The target was a helix-turn-helix protein from Photorhabdus.

Target sequence: MDRELLNLRQKLTSAQWSQIAKMSGTTTAYLNQIAHGFRRPSVSLSQRIEDATVAICPDMAIRKESLAFAPMRRVAK

Starting nanobody, numbered sequentially along the chain: EVQLVESGGGLVQPGGSLRLSCTASGMITNIIATGWYRQAPGNQRELAATIVRDGNIFYADSVKGRFTISRDKNTVYLQMNSLKPEDTAVYYCHLALYISSSTQRNYWGQGTQVTVSS

The predicted pose of the binder on its target:
């Protein structure tokens, strides 16, 4: 099972990643936890993350549904 | 069906100002983000300024304090003050919107050249 947000993180500069967190109204630490599947974002945070990726990297934007359906607290097997 | 018309670029001396405008055709609903990207020769296109759907405004660190983005209906503006040679680039208007609950569409303007040279 692919982690689209984690894959995106690996393609961005640290500055771009930080700006996505800032635009989303969260921290880079929390965004990292979401990317690794340790936190499921709220519906509103998922939307803000999508909007931020559209603004920062429109060709690689992440859909809120991929964030909302990602496994929590377990590594996908 | 959505068309973006840009204006306001040109040649200016360092320290000068320019105002870019971008007007979207028709009624635009469900906006995700609208703003300005720029691309200098040999570089990747980068975000300069954007307004997101909640009304929040974000600037690249390189332009913060010098550029001001604003929107009036279907027109987005970029006021560029204290221009520097490193601001030289083609500036592209960007509009992203939902066309359905799960489908987004990105629109780009043709680009307008901004040249800052002494």
């Amino acid at each position: 099972m692919d982690r689209e947000l984690l894959n995106l993180r690996q393609k961005l500069t640290s500055a771009q990643w930080s700006q996505i967190a800032k635009m989303s109204g969260t921290t880079t630490a929390y965004l990292n936890q979401i990317a690794h599947g340790f936190r499921r974002p709220s519906v509103s945070l998922s939307q803000r993350i999508e909007d931020a990726t559209v603004a920062i990297c429109p060709d690689m934007a992440i859909r809120k549904e991929s964030l909302a359906f990602a496994p929590m607290r377990r590594v996908a097997k | 069906e959505v068309q973006l018309v840009e204006s306001g670029g040109g040649l200016v001396q360092p320290g000068g100002s320019l105002r870019l405008s971008c007007t979207a055709s028709g009624m635009i609903t469900n906006i995700i983000a609208t703003g300005w990207y720029r691309q200098a020769p040999g570089n990747q296109r980068e975000l300069a300024a954007t307004i997101v759907r909640d009304g929040n405004i974000f600037y690249a660190d390189s332009v913060k304090g010098r550029f001001t983005i604003s929107r009036d209906k279907n027109t987005v503006y970029l006021q560029m003050n204290s221009l520097k040679p490193e601001d030289t680039a083609v500036y592209y208007c960007h509009l992203a919107l939902y066309i359905s609950s799960s489908t987004q569409r990105n629109y780009w303007g043709q680009g307008t050249q901004v040249t800052v040279s002494s």

All structures, and all effects of substitutions on binding, were computed rather than measured.

## Variant 1: A33V

With A33V in CDR1, predicted affinity rose sharply. The binder's Ala33 had only grazed target Ala55, whereas valine packed against both Val54 and Ala55 on a target helix. The added methyl groups probably filled space over this hydrophobic patch. Binder Val52 also gained contact with target Asp51, and A33V was carried forward.

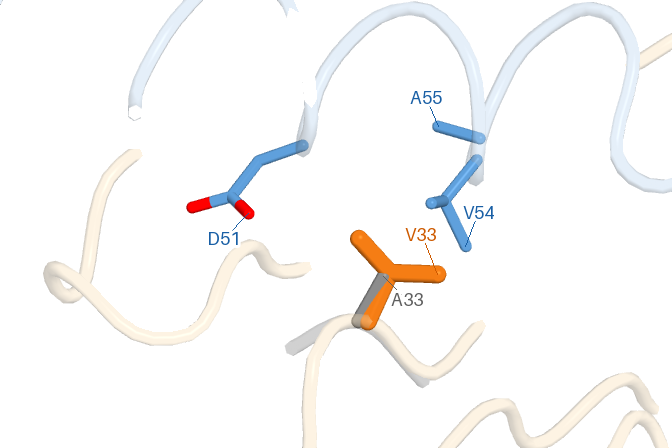
A33V with target Asp51, Val54 and Ala55, showing the old side chain in gray, the new one in orange and target residues in blue. The close-ups each come from a single predicted structure, whose polar contacts are dashed; the description keeps to bonds found in a majority of the models.

## Variant 2: I32F/T50A/S102G

I32F/T50A/S102G, spanning all three CDRs, was predicted to bind far worse than the best design so far. Phe32 kept isoleucine's packing on target Val54 but not on Asp51, Ala50 lost a marginal contact with target Ala55, and Gly102 lacked serine's backbone hydrogen bond to target Arg63. Any of these losses could have contributed.

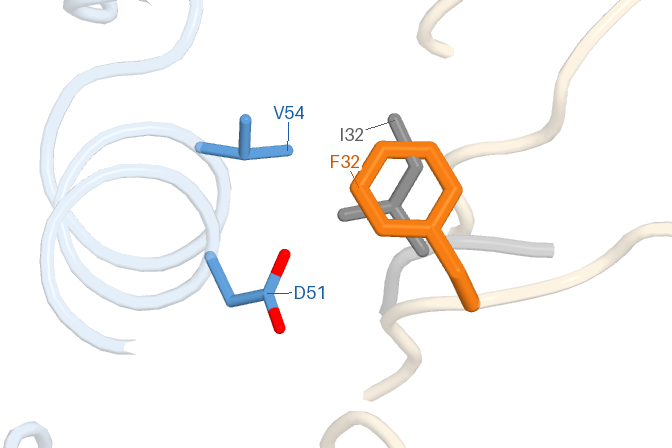
I32F with target Asp51 and Val54.

## Variant 3: S101D/S102Y

S101D/S102Y in CDR3 left computed binding about the same and was not kept. The backbone hydrogen bond to target Arg63 moved from binder position 102 to 101. Because such a bond uses the main chain, the loop may have been able to retain it with quite different side chains.

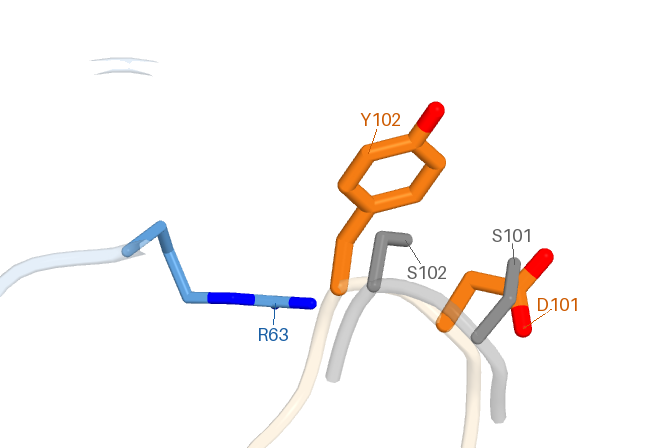
S101D/S102Y with target Arg63.

## Variant 4: V33A/F58I/N106K

Predicted affinity fell with V33A/F58I/N106K. In CDR2, Ile58 packed on target Met23 and Ile56, where phenylalanine had lain against Gln19 and Met23. In CDR3, Lys106 gained a hydrogen bond to the backbone of target Pro58. Restoring Ala33 removed the packing on target Val54 and Ala55, which, given variant 1, probably explained at least part of the decline.

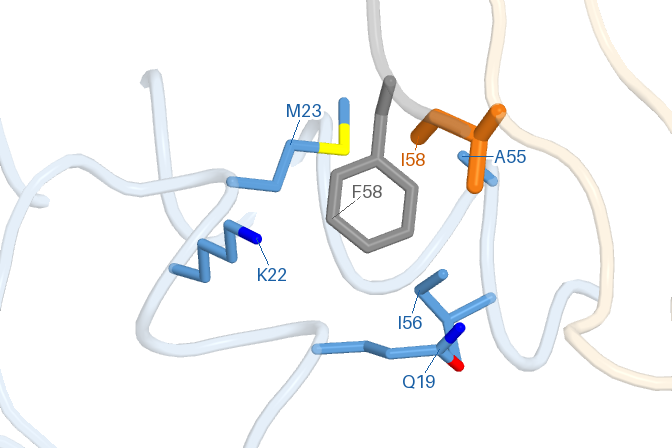
F58I with target Gln19, Met23 and Ile56.

## Variant 5: F58T/N106W

F58T/N106W ranked far lower than the best design so far. The small Thr58 hardly reached target Gln19 and Met23, against which the phenyl ring had rested. Trp106 packed on target Val54 and Ala61, but binder Ile32 lost its own contact with Val54. Either removing the ring or crowding this patch could have been responsible.

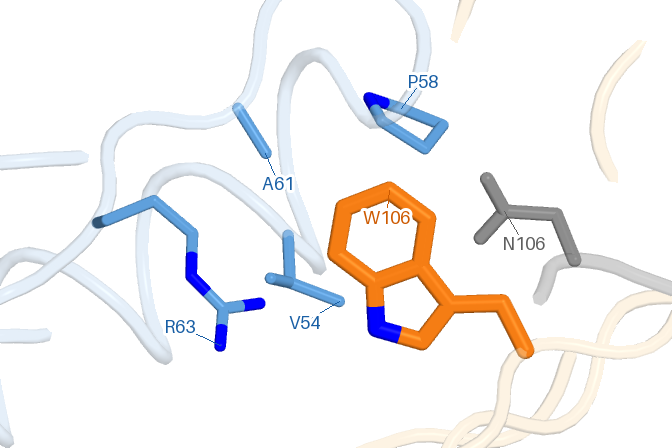
N106W with target Val54, Pro58, Ala61 and Arg63.

## Variant 6: L97R/Q104I

Computed binding went up with L97R/Q104I in CDR3, and both substitutions were carried forward. Binder Gln104 had packed on target Val54, while isoleucine lay against target Glu50 and Arg63, plausibly along the nonpolar stems of their side chains. Position 97 made no stable target contact before or after. Binder Tyr37 also gained packing on target Pro58, and binder Tyr98 a hydrogen bond to target Gln47. Neither substitution was tested alone.

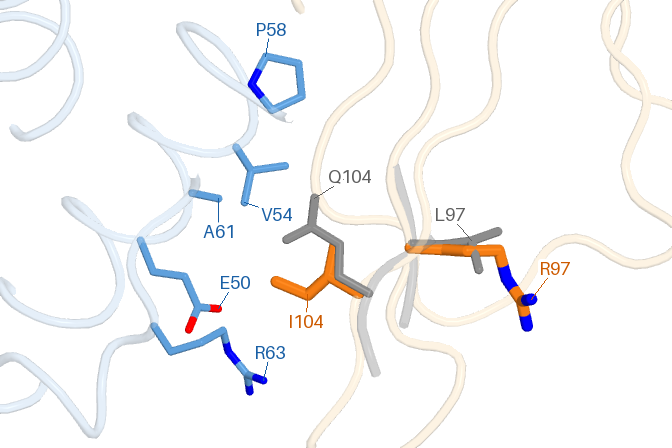
L97R/Q104I with target Glu50, Val54, Pro58 and Arg63.

## Variant 7: T34I/V52T/I99V

T34I/V52T/I99V made little difference to predicted affinity and was not retained. Binder positions 34 and 99 had no lasting target contact with either side chain. In CDR2, Thr52 only skimmed target Met23 and Asp51, giving up valine's packing on the latter, which suggested that this packing was dispensable.

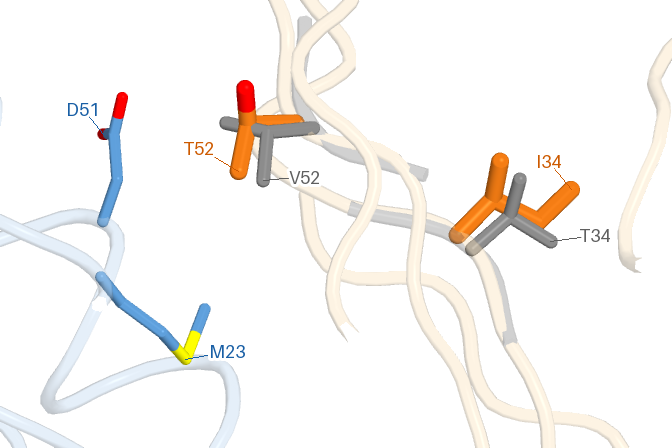
T34I/V52T with target Met23 and Asp51.

## Variant 8: I32Y/T50A/S102D

A large decrease in predicted affinity followed I32Y/T50A/S102D. Tyr32 preserved packing on target Asp51 and Val54 and added hydrogen bonds to Glu50 and Asp51. However, binder Tyr98 lost its hydrogen bonds to target Gln47 and Glu50, and binder Arg53 its salt bridge to Glu50. Ala50 stayed marginal, and Asp102 kept the backbone bond to target Arg63. The new tyrosine may have competed with established partners of Glu50, although its effect was not isolated.

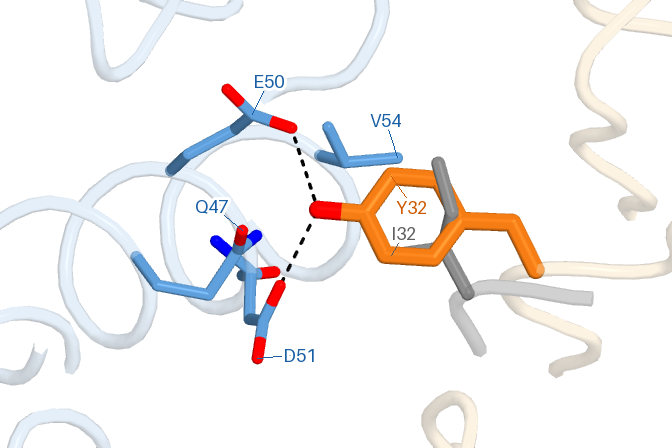
I32Y with target Gln47, Glu50, Asp51 and Val54.

## Variant 9: Y98W

The CDR3 substitution Y98W sent computed binding steeply down. Tryptophan packed on target Glu50 and Arg63 but did not reproduce tyrosine's hydrogen bonds to target Gln47 and Glu50, and binder Ile104 lost its packing on Glu50. This polar site appeared to suit a phenolic hydroxyl better than a larger ring.

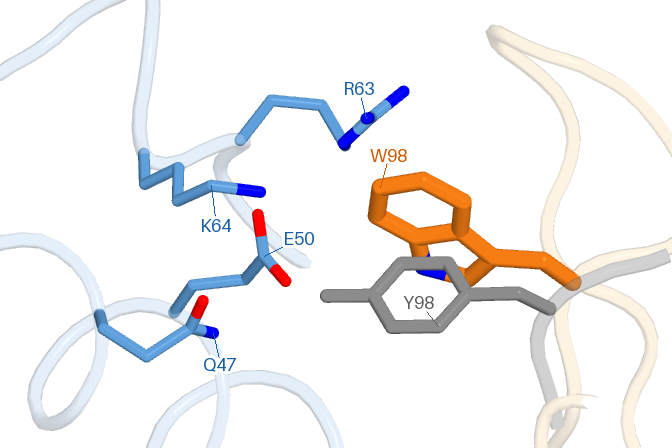
Y98W with target Gln47, Glu50, Arg63 and Lys64.

## Variant 10: I32F/R53F/F58W

I32F/R53F/F58W was predicted to bind much worse. Phe32 again failed to pack on target Asp51. In CDR2, Phe53 gave up arginine's salt bridges to target Glu50 and Asp51, while Trp58 kept contact with target Met23 but not Gln19. The cost could not be apportioned among the three aromatic substitutions.

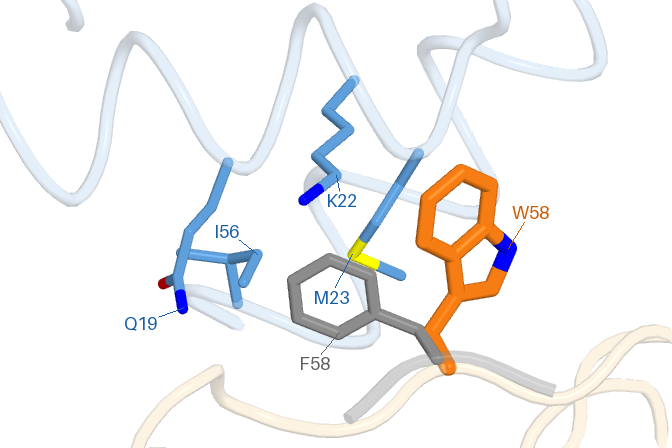
F58W with target Gln19, Lys22, Met23 and Ile56.

## Variant 11: T34I

On its own, T34I ranked about level with the best design so far and was not adopted. Neither threonine nor isoleucine at this CDR1 position engaged the target consistently, in agreement with variant 7.

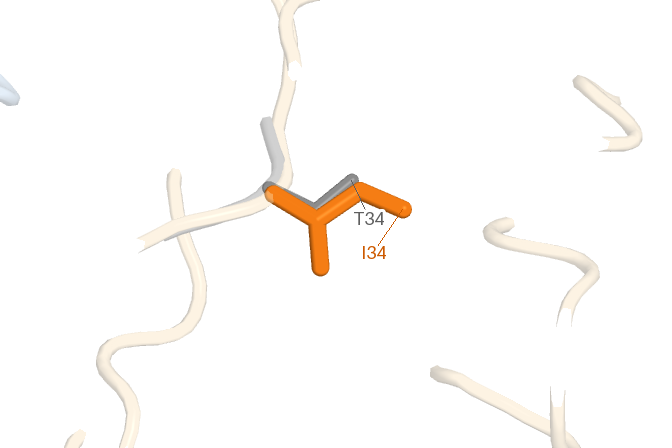
T34I, with no target residue near enough to be drawn.

## Variant 12: I28V

Predicted affinity was essentially unchanged by I28V, so the best design so far stood. The substitution trimmed one carbon from a CDR1 side chain that had no persistent target contact in either form.

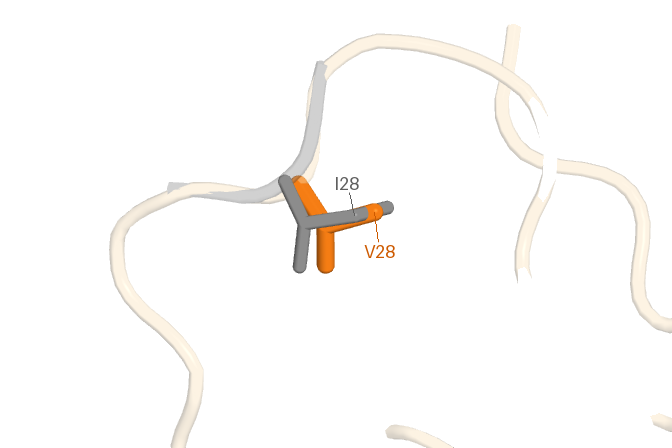
I28V, with no target residue within drawing range.

## Variant 13: V52Y

With V52Y in CDR2, predicted affinity fell sharply. Tyrosine retained valine's packing on target Asp51 and added packing on target Met23, so the contacts did not explain the result. One possibility was that the ring was too bulky for a site that accepted valine and threonine.

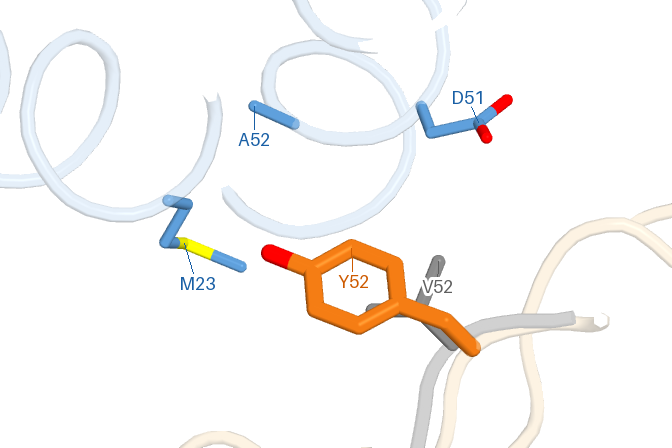
V52Y with target Met23, Asp51 and Ala52.

## Variant 14: I28V/V52T/R53G

I28V/V52T/R53G increased predicted affinity, and all three substitutions were carried forward. Binder Val28 made no stable contact, Thr52 loosened the packing on target Asp51, and Gly53 lost the salt bridges to target Glu50 and Asp51. Elsewhere, binder Thr50 gained packing on target Ala55, and the binder's framework Lys64 no longer sat near the like-charged target Lys22.

The local contacts did not account for the gain. Glycine may have let CDR2 settle differently, but R53G was never tested alone. The salt bridges, at least, were not essential in the model.

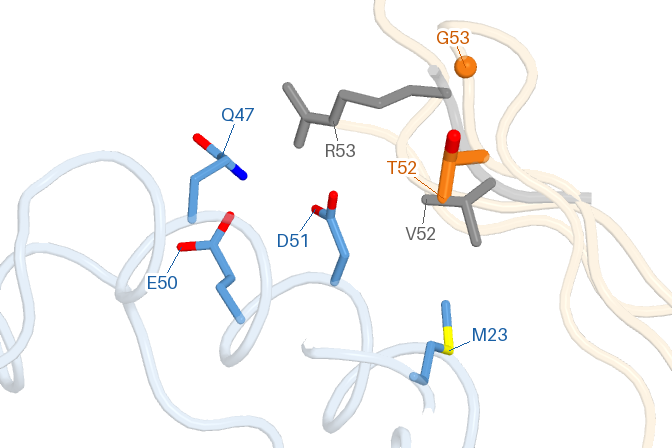
V52T/R53G with target Met23, Gln47, Glu50 and Asp51.

## Variant 15: I32E/T103S/N106S

I32E/T103S/N106S ranked far below the best design so far. Glu32 still packed on target Asp51 and Val54, but brought a negative charge beside target Glu50 and Asp51, and binder Tyr98 lost its packing on Glu50. The two CDR3 serines, like the residues they replaced, made only glancing contacts. Charge repulsion was a plausible cause, though the serines could not be excluded.

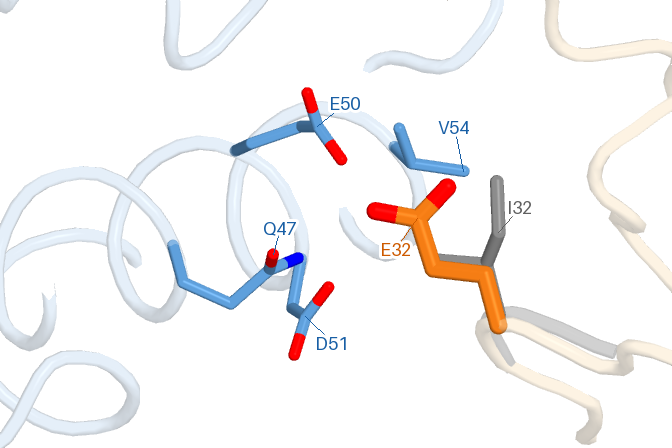
I32E with target Gln47, Glu50, Asp51 and Val54.

## Variant 16: A96T

Computed binding went down greatly with A96T in CDR3. Alanine had just brushed target Val54, whereas threonine packed against it, and binder Thr50 lost its packing on target Ala55. A branched, partly polar side chain may have fitted poorly in a tight hydrophobic space.

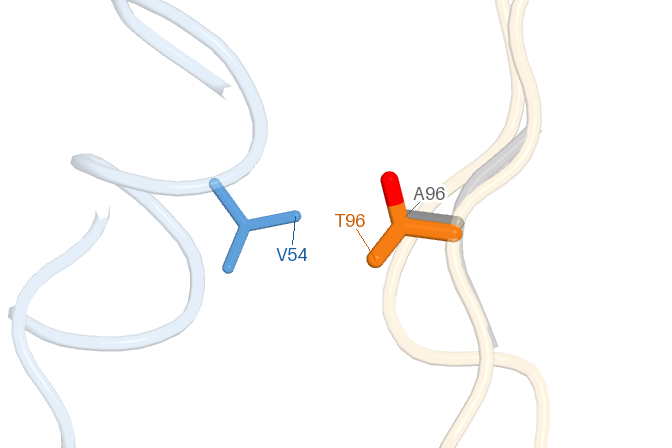
A96T with target Val54.

## Variant 17: N106I

The N106I variant was predicted to bind far worse. Asparagine had lightly touched target Val54 and Pro58, and isoleucine packed on Pro58, a change that offered no clear explanation. Binder Lys64 was again close to target Lys22, perhaps reflecting an unfavorable shift in how the nanobody sat.

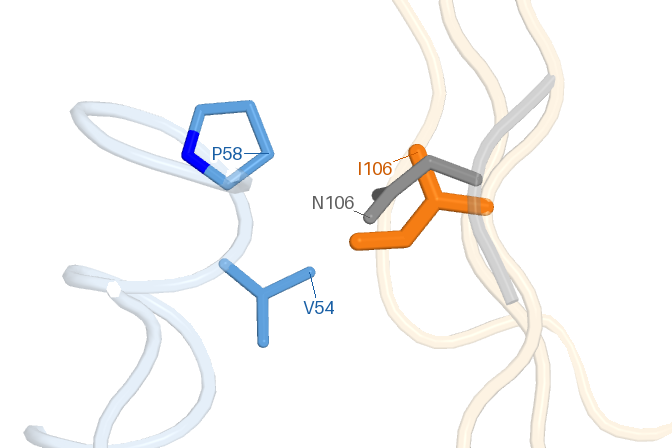
N106I with target Val54 and Pro58.

## Final design and what the predictions favored

The best design overall was variant 14, which carried I28V/A33V/V52T/R53G/L97R/Q104I. It ranked far higher than the starting nanobody, and its interface was modelled with confidence.

Final sequence: EVQLVESGGGLVQPGGSLRLSCTASGMVTNIIVTGWYRQAPGNQRELAATITGDGNIFYADSVKGRFTISRDKNTVYLQMNSLKPEDTAVYYCHLARYISSSTIRNYWGQGTQVTVSS

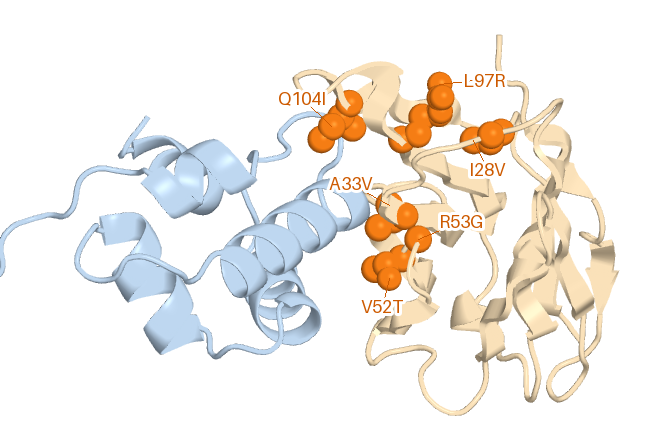
The final complex, with the target in pale blue, the binder in pale orange and side chains that differ from the start as orange spheres.

The predictions favored medium-sized aliphatic side chains over target Asp51, Val54 and Ala55. Binder Val33 gave the clearest single gain, and every variant that replaced the neighboring Ile32 did far worse, although always with other substitutions present. Around this patch, binder Tyr37, Leu47 and Thr50 covered target Ala55, while binder Tyr37, His94 and Trp108 packed on target Pro58. Binder Phe58 lay against target Gln19 and Met23, and all combinations that replaced it ranked lower.

On the polar side, the predictions favored tyrosine at binder position 98, hydrogen-bonded in the final model to target Gln47, Glu50 and Lys64. Target Arg63 was held by binder Ile104 and the backbone of Ser101 and Ser102, and binder Asp61 paired with target Lys22. Small side chains sufficed at binder positions 52 and 53, with no need for a salt bridge there.

The predictions argued directly against Y98W, V52Y, A96T and N106I, each of which added a packing contact yet ranked far lower. Less directly, they argued against an aromatic or acidic residue at binder position 32. They favored keeping Ala96 and Asn106, and covering the target's hydrophobic patch closely without adding bulk around it.